# Minibinder design against a halobacterial hydrolase

The target is a hydrolase from Halobacteria.

Target sequence: MVRHGGIRADWLGYATLRLETPAPGLEGMGAEAPDPTVVYCDPGRYGVLSGDWPPADADGDPDHHPRGPAVEPHDADLVCVTHDHHYDPAAIRRVADEDTTLLVFEGVDTHRIDRAVERPVDLPCEVRRVDDEADLAVGDVIVRTTAAYNHPDGDHVRADGDHVRADGDPVHPEGFGCGFHLTVPASGPSGTAADGVRVYWPGDTDVLEGHAELDVDLFCPPIGAAFTMDRHAAASLAAAMDPALVVPVHYNTFDTLRTDSRAFAADVAEAGIPVVLSETWPDDLW

Starting binder: VKIYREGDIFIVELYLDDDDSLIIYFPASSLGIDYDDDDDDGEVSEEEYILLKEYLKKNFGIDI

All structures and binding changes here come from a model's prediction of each variant's interface, and none is measured.

## The binder's loops and third strand

The first variant carries I33L, at a binder loop position with no lasting contact with the target. It outperforms the starting design in silico and becomes the incumbent. L33 makes no lasting contact either, so the interface does not explain the gain.

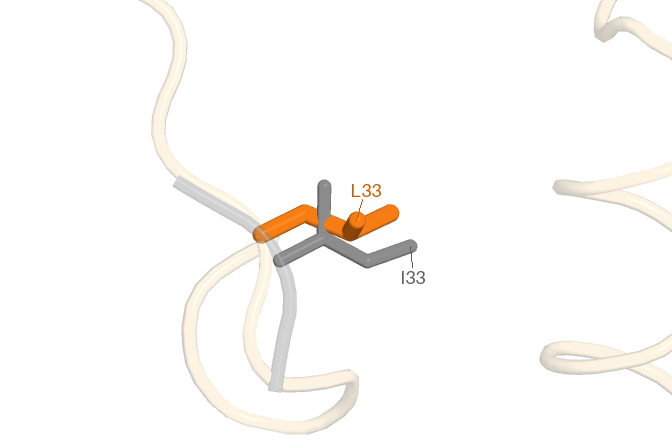
I33L, with no target residue near enough to draw; close-ups show old side chains in gray, new ones in orange and target residues in blue. Here and below, any dashes link polar atoms that lie close in one sampled model; the text counts only contacts that most of the models share.

The next variant combines D20Y, F26W, P27I and G61W. In the incumbent, D20, F26 and P27 of the third strand rest against target T280, P274 and G272 respectively, while loop residue G61 grazes target R3. Predicted affinity falls sharply. Y20 hydrogen-bonds to target S278, and W26, I27 and W61 all find contacts, but the binder shifts and its Y4 and E13 lose their bonds to target R262. The added bulk may not fit the original placement, though no single mutation can be blamed.

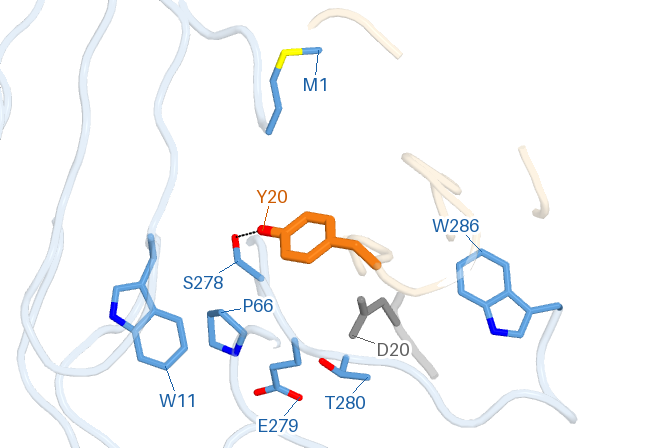
D20Y, with target residues including S278, E279 and T280.

D20S and I24K change third-strand residues that lie against target T280 and V276, respectively. The calculation strongly disfavors the pair. Both contacts persist, but binder Y4 loses its hydrogen bond to R262, and binder D8 and D37 sit near the like-charged target E270. A charged lysine against hydrophobic V276 is a plausible cause, although it is not tested alone.

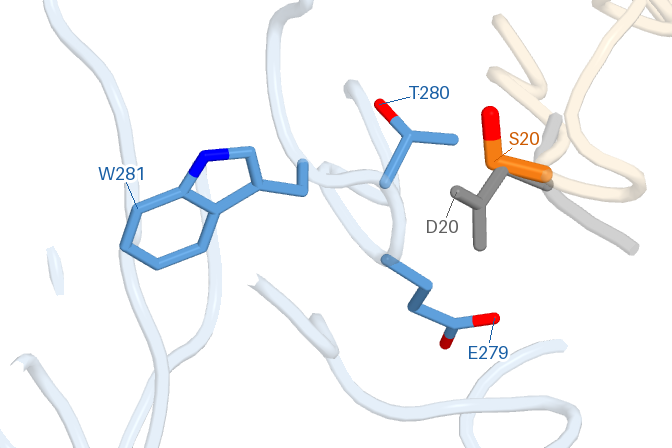
D20S, with target E279, T280 and W281.

## The binder's helix and neighboring strands

L16Q alters a second-strand leucine touching target T280, and F60A alters a helix phenylalanine lying against target L245 and V276. This variant underperforms in silico. Q16 only skims target residues 280 to 283, and A60 gains a backbone hydrogen bond to target R3 but leaves the hydrophobic patch. The loss of nonpolar contact probably outweighs the new bond.

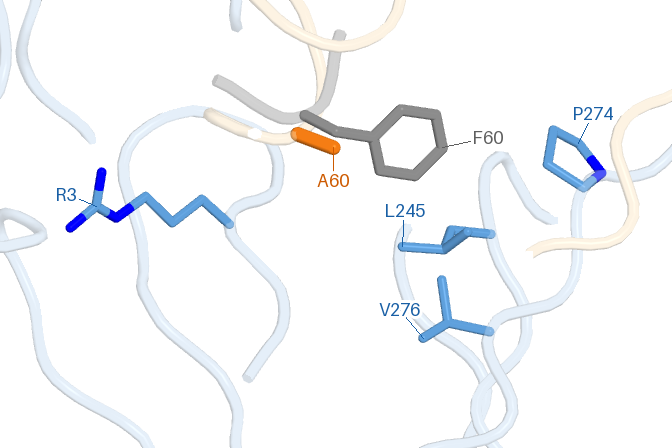
F60A, with target R3, L245, P274 and V276.

K58G removes a helix side chain that has no persistent target contact. Predicted affinity is essentially unchanged, and the incumbent stays. G58 is also out of contact, consistent with a position that contributes little to the interface.

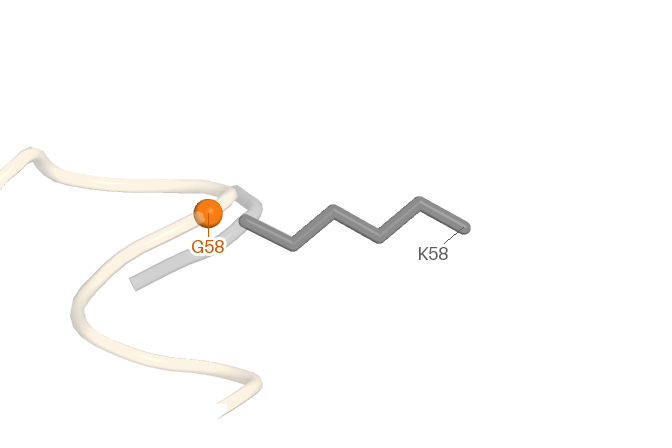
K58G, with no target residue close enough to show.

## Contacts around the target's 262 to 270 helix

I9N, S21N, I23Y and Y25V come together. Binder I9, on the second strand, covers target A266, A269 and E270. On the third strand, S21 brushes target L277, E279 and T280, and I23 lies against L277 and bonds to its backbone. Y25 spans target R262, A265, A266 and L277, with a backbone bond to V275.

Predicted affinity is much lower. The backbone bonds survive and Y23 reaches R262, but N9 and N21 make only faint contact, V25 covers just A265 and A269, and the Y4 and E13 bonds to R262 disappear. The alanine-rich helix face likely needs broader nonpolar cover than this.

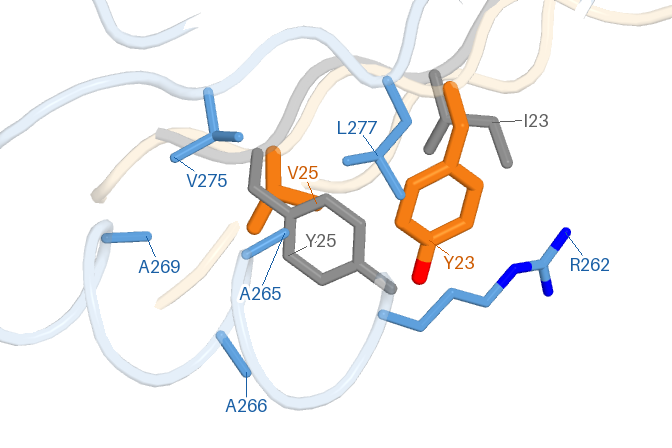
Y25V and I23Y, with target R262, A265, A266, A269, V275 and L277.

Another variant revisits I9 and Y25, which cover that helix, with I9T and Y25W. It adds N59M, where the asparagine grazes target R3 and H4, and F60W, over target L245 and V276. It underperforms by a wide margin in silico. W25 and W60 retain their predecessors' contacts and M59 stays peripheral, but T9 hardly reaches A269. The binder moves, again losing both bonds to R262. Either the larger rings or the smaller, more polar T9 could be responsible.

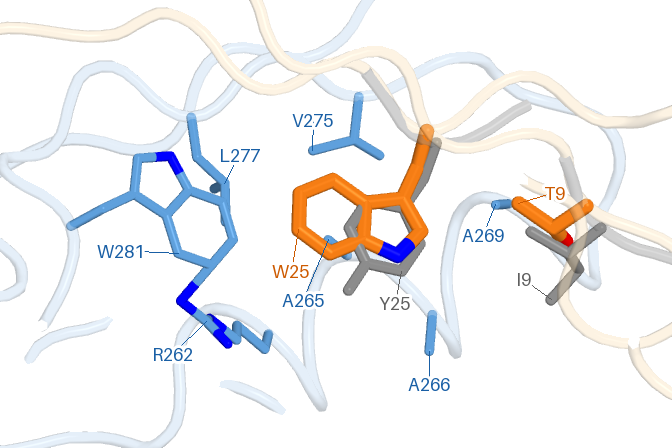
Y25W and I9T, with target residues including R262, A265, A266 and A269.

D20E lengthens the acidic binder side chain resting on target T280. The calculation is indifferent, so D20 is kept. E20 preserves the contact and approaches the like-charged target D283, apparently at little net cost.

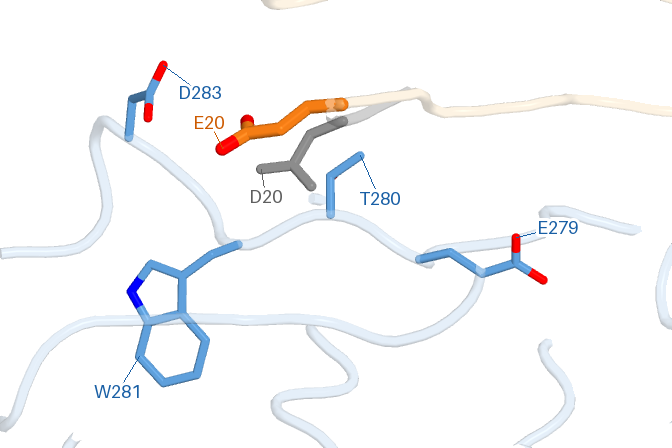
D20E, with target E279, T280, W281 and D283.

I9V trims a carbon from the binder residue over target A266, A269 and E270. Predicted affinity holds level, and the incumbent stands. V9 gives up A266 but keeps the other two, suggesting that a smaller side chain suffices if it stays nonpolar.

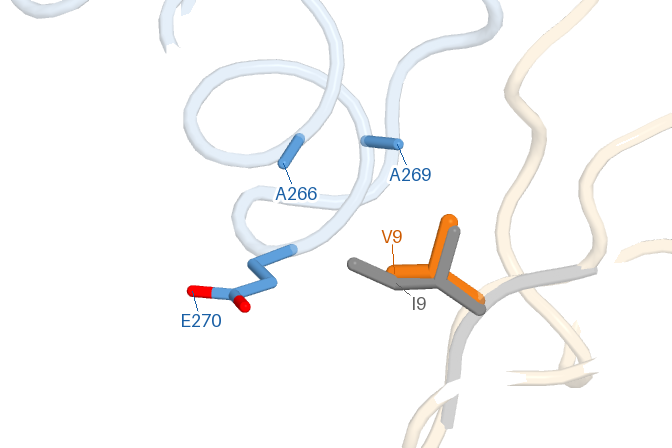
I9V, with target A266, A269 and E270.

## The target's C-terminal segment and nearby surface

E13M and L14T change the binder's second strand, where E13 forms a salt bridge with target R262 and L14 makes no regular contact. Predicted affinity rises, and this variant becomes the incumbent. M13 lies against target W281 and W286, T14 brushes W281, and binder I23 now meets W281 too. The salt bridge is gone, as are the Y4 bond to R262 and the L16 and D20 contacts with T280. Flexible, nonpolar methionine suits tryptophan rings and probably compensates, though its effect is not separated from that of L14T.

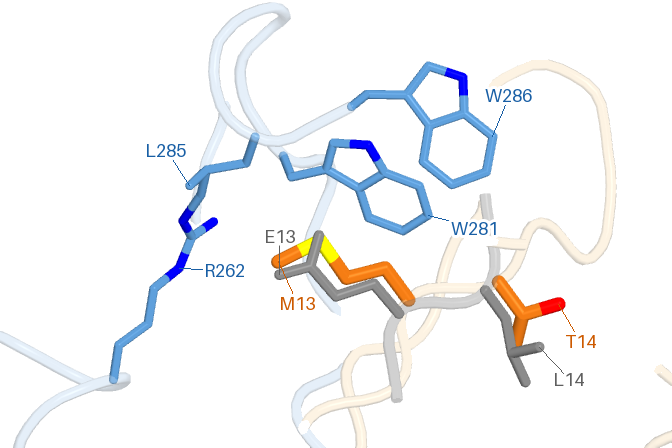
E13M and L14T, with target R262, W281, L285 and W286.

Next come Y4R, S21A, I23V and D37H. Binder Y4, on the first strand, now has no stable contact. S21 hydrogen-bonds to target E279 and touches W281, I23 touches target L277 and W281, and loop residue D37 sits near the like-charged target E270. The calculation favors the set, and all four are carried forward. R4 lies against target W286, A21 and V23 keep their backbone bonds to E279 and L277, and H37 only skims E270. Arginine's affinity for aromatic rings and the relief of charge repulsion could both contribute to the predicted gain.

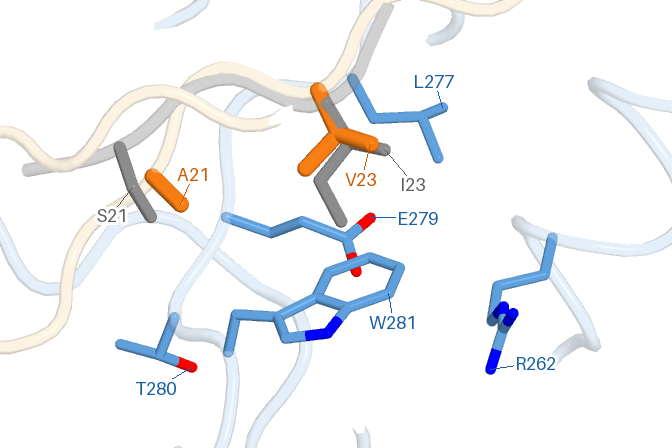
I23V and S21A, with target R262, L277, E279, T280 and W281.

V23I restores the earlier residue where binder V23 bonds to the target L277 backbone and touches W281. Predicted affinity is about the same, so valine stays. I23 keeps the bond but loses W281, while binder D19, D20 and F60 pick up contacts elsewhere. Either branched side chain appears to serve.

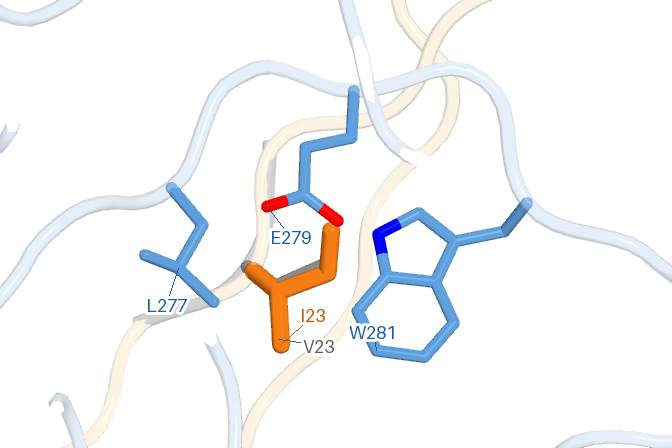
V23I, with target L277, E279 and W281.

E6L, M13Q, L16F and Y25D span all three binder strands. E6 is away from the target, M13 contacts both target tryptophans, L16 grazes target M1, and Y25 covers target R262, A265, A266 and L277. Predicted affinity is lower. L6 remains out of contact, F16 settles against M1 and D25 gains a salt bridge to R262. However, D25 loses A266 and L277, Q13 loses W281, and binder I11 and V23 part from the tryptophans. New polar bonds seem not to repay the lost hydrophobic contact.

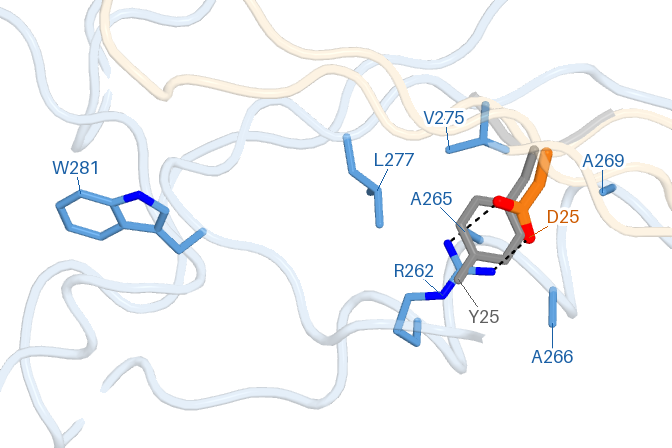
Y25D, with target residues including R262, A265, A266 and L277.

## The edges of the interface

P27A replaces the third-strand proline resting on target G272. It performs on a par with the incumbent in silico and is not adopted. A27 touches target A269 and G272 only lightly, so the proline's contact probably matters little.

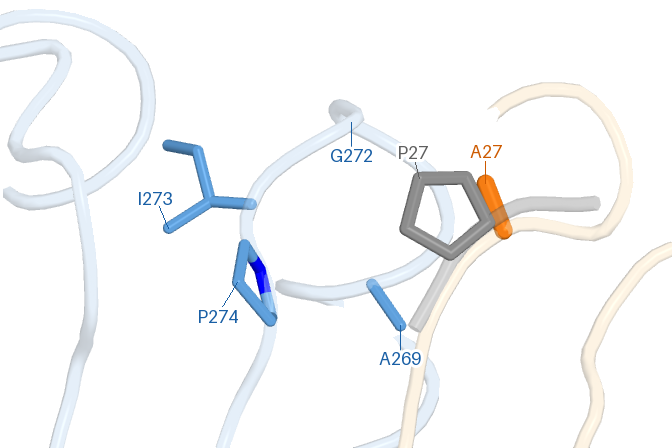
P27A, with target A269, G272, I273 and P274.

K2R swaps the basic first-strand residue lying against target W286. Predicted affinity shows no clear change, and K2 is retained. R2 keeps W286 and adds a salt bridge to target D283, which may be too exposed to water to add much.

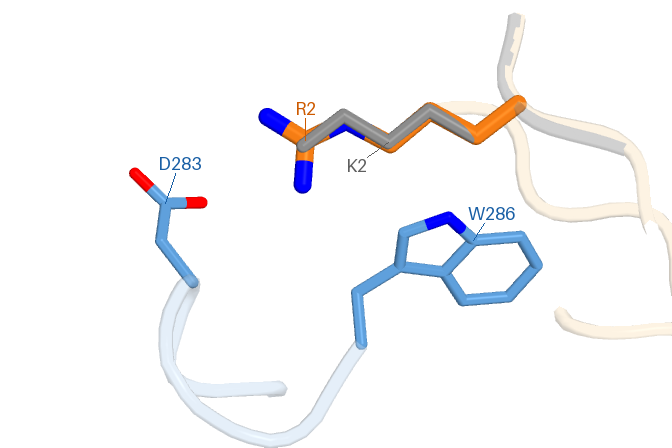
K2R, with target D283 and W286.

## The whole interface

The best design carries Y4R, E13M, L14T, S21A, I23V, I33L and D37H. It far outperforms the starting binder in silico, and its interface is predicted with confidence.

Final binder: VKIRREGDIFIVMTYLDDDDALVIYFPASSLGLDYDHDDDDGEVSEEEYILLKEYLKKNFGIDI

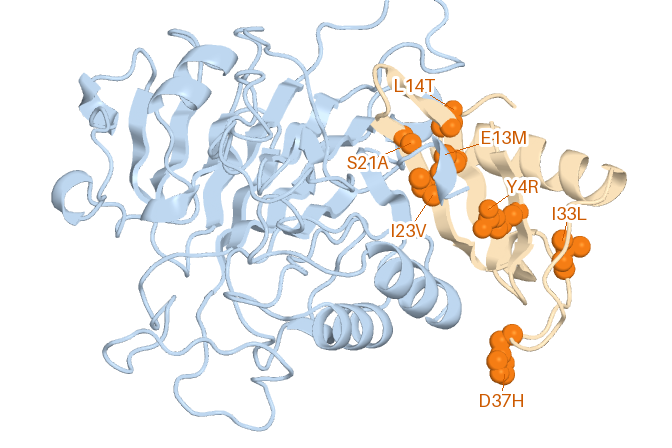
The final complex, with the target in pale blue, the binder in pale orange and side chains that differ from the start as orange spheres.

The predictions favor a binder strand that pairs with the target's, with backbone bonds from binder positions 21, 23 and 25 to target E279, L277 and V275. Hydrophobic side chains flank this pairing: binder L22, I24 and F60 around target V276, and F26 on target P274. Against the target helix, they favor isoleucine or valine at position 9 and tyrosine at 25, while position 23 accepts valine or isoleucine. Target W281 and W286 are best served by nonpolar I11, M13 and V23, with the long basic side chains of K2 and R4 alongside W286.

Variants that put polar residues at binder positions 9, 24 or 25, shrink F60 or add several bulky rings at once are disfavored, although each of these changes comes with other mutations. Keeping acids away from target E270 may help, and the calculation gives little reason to pursue salt bridges at the expense of nonpolar contact.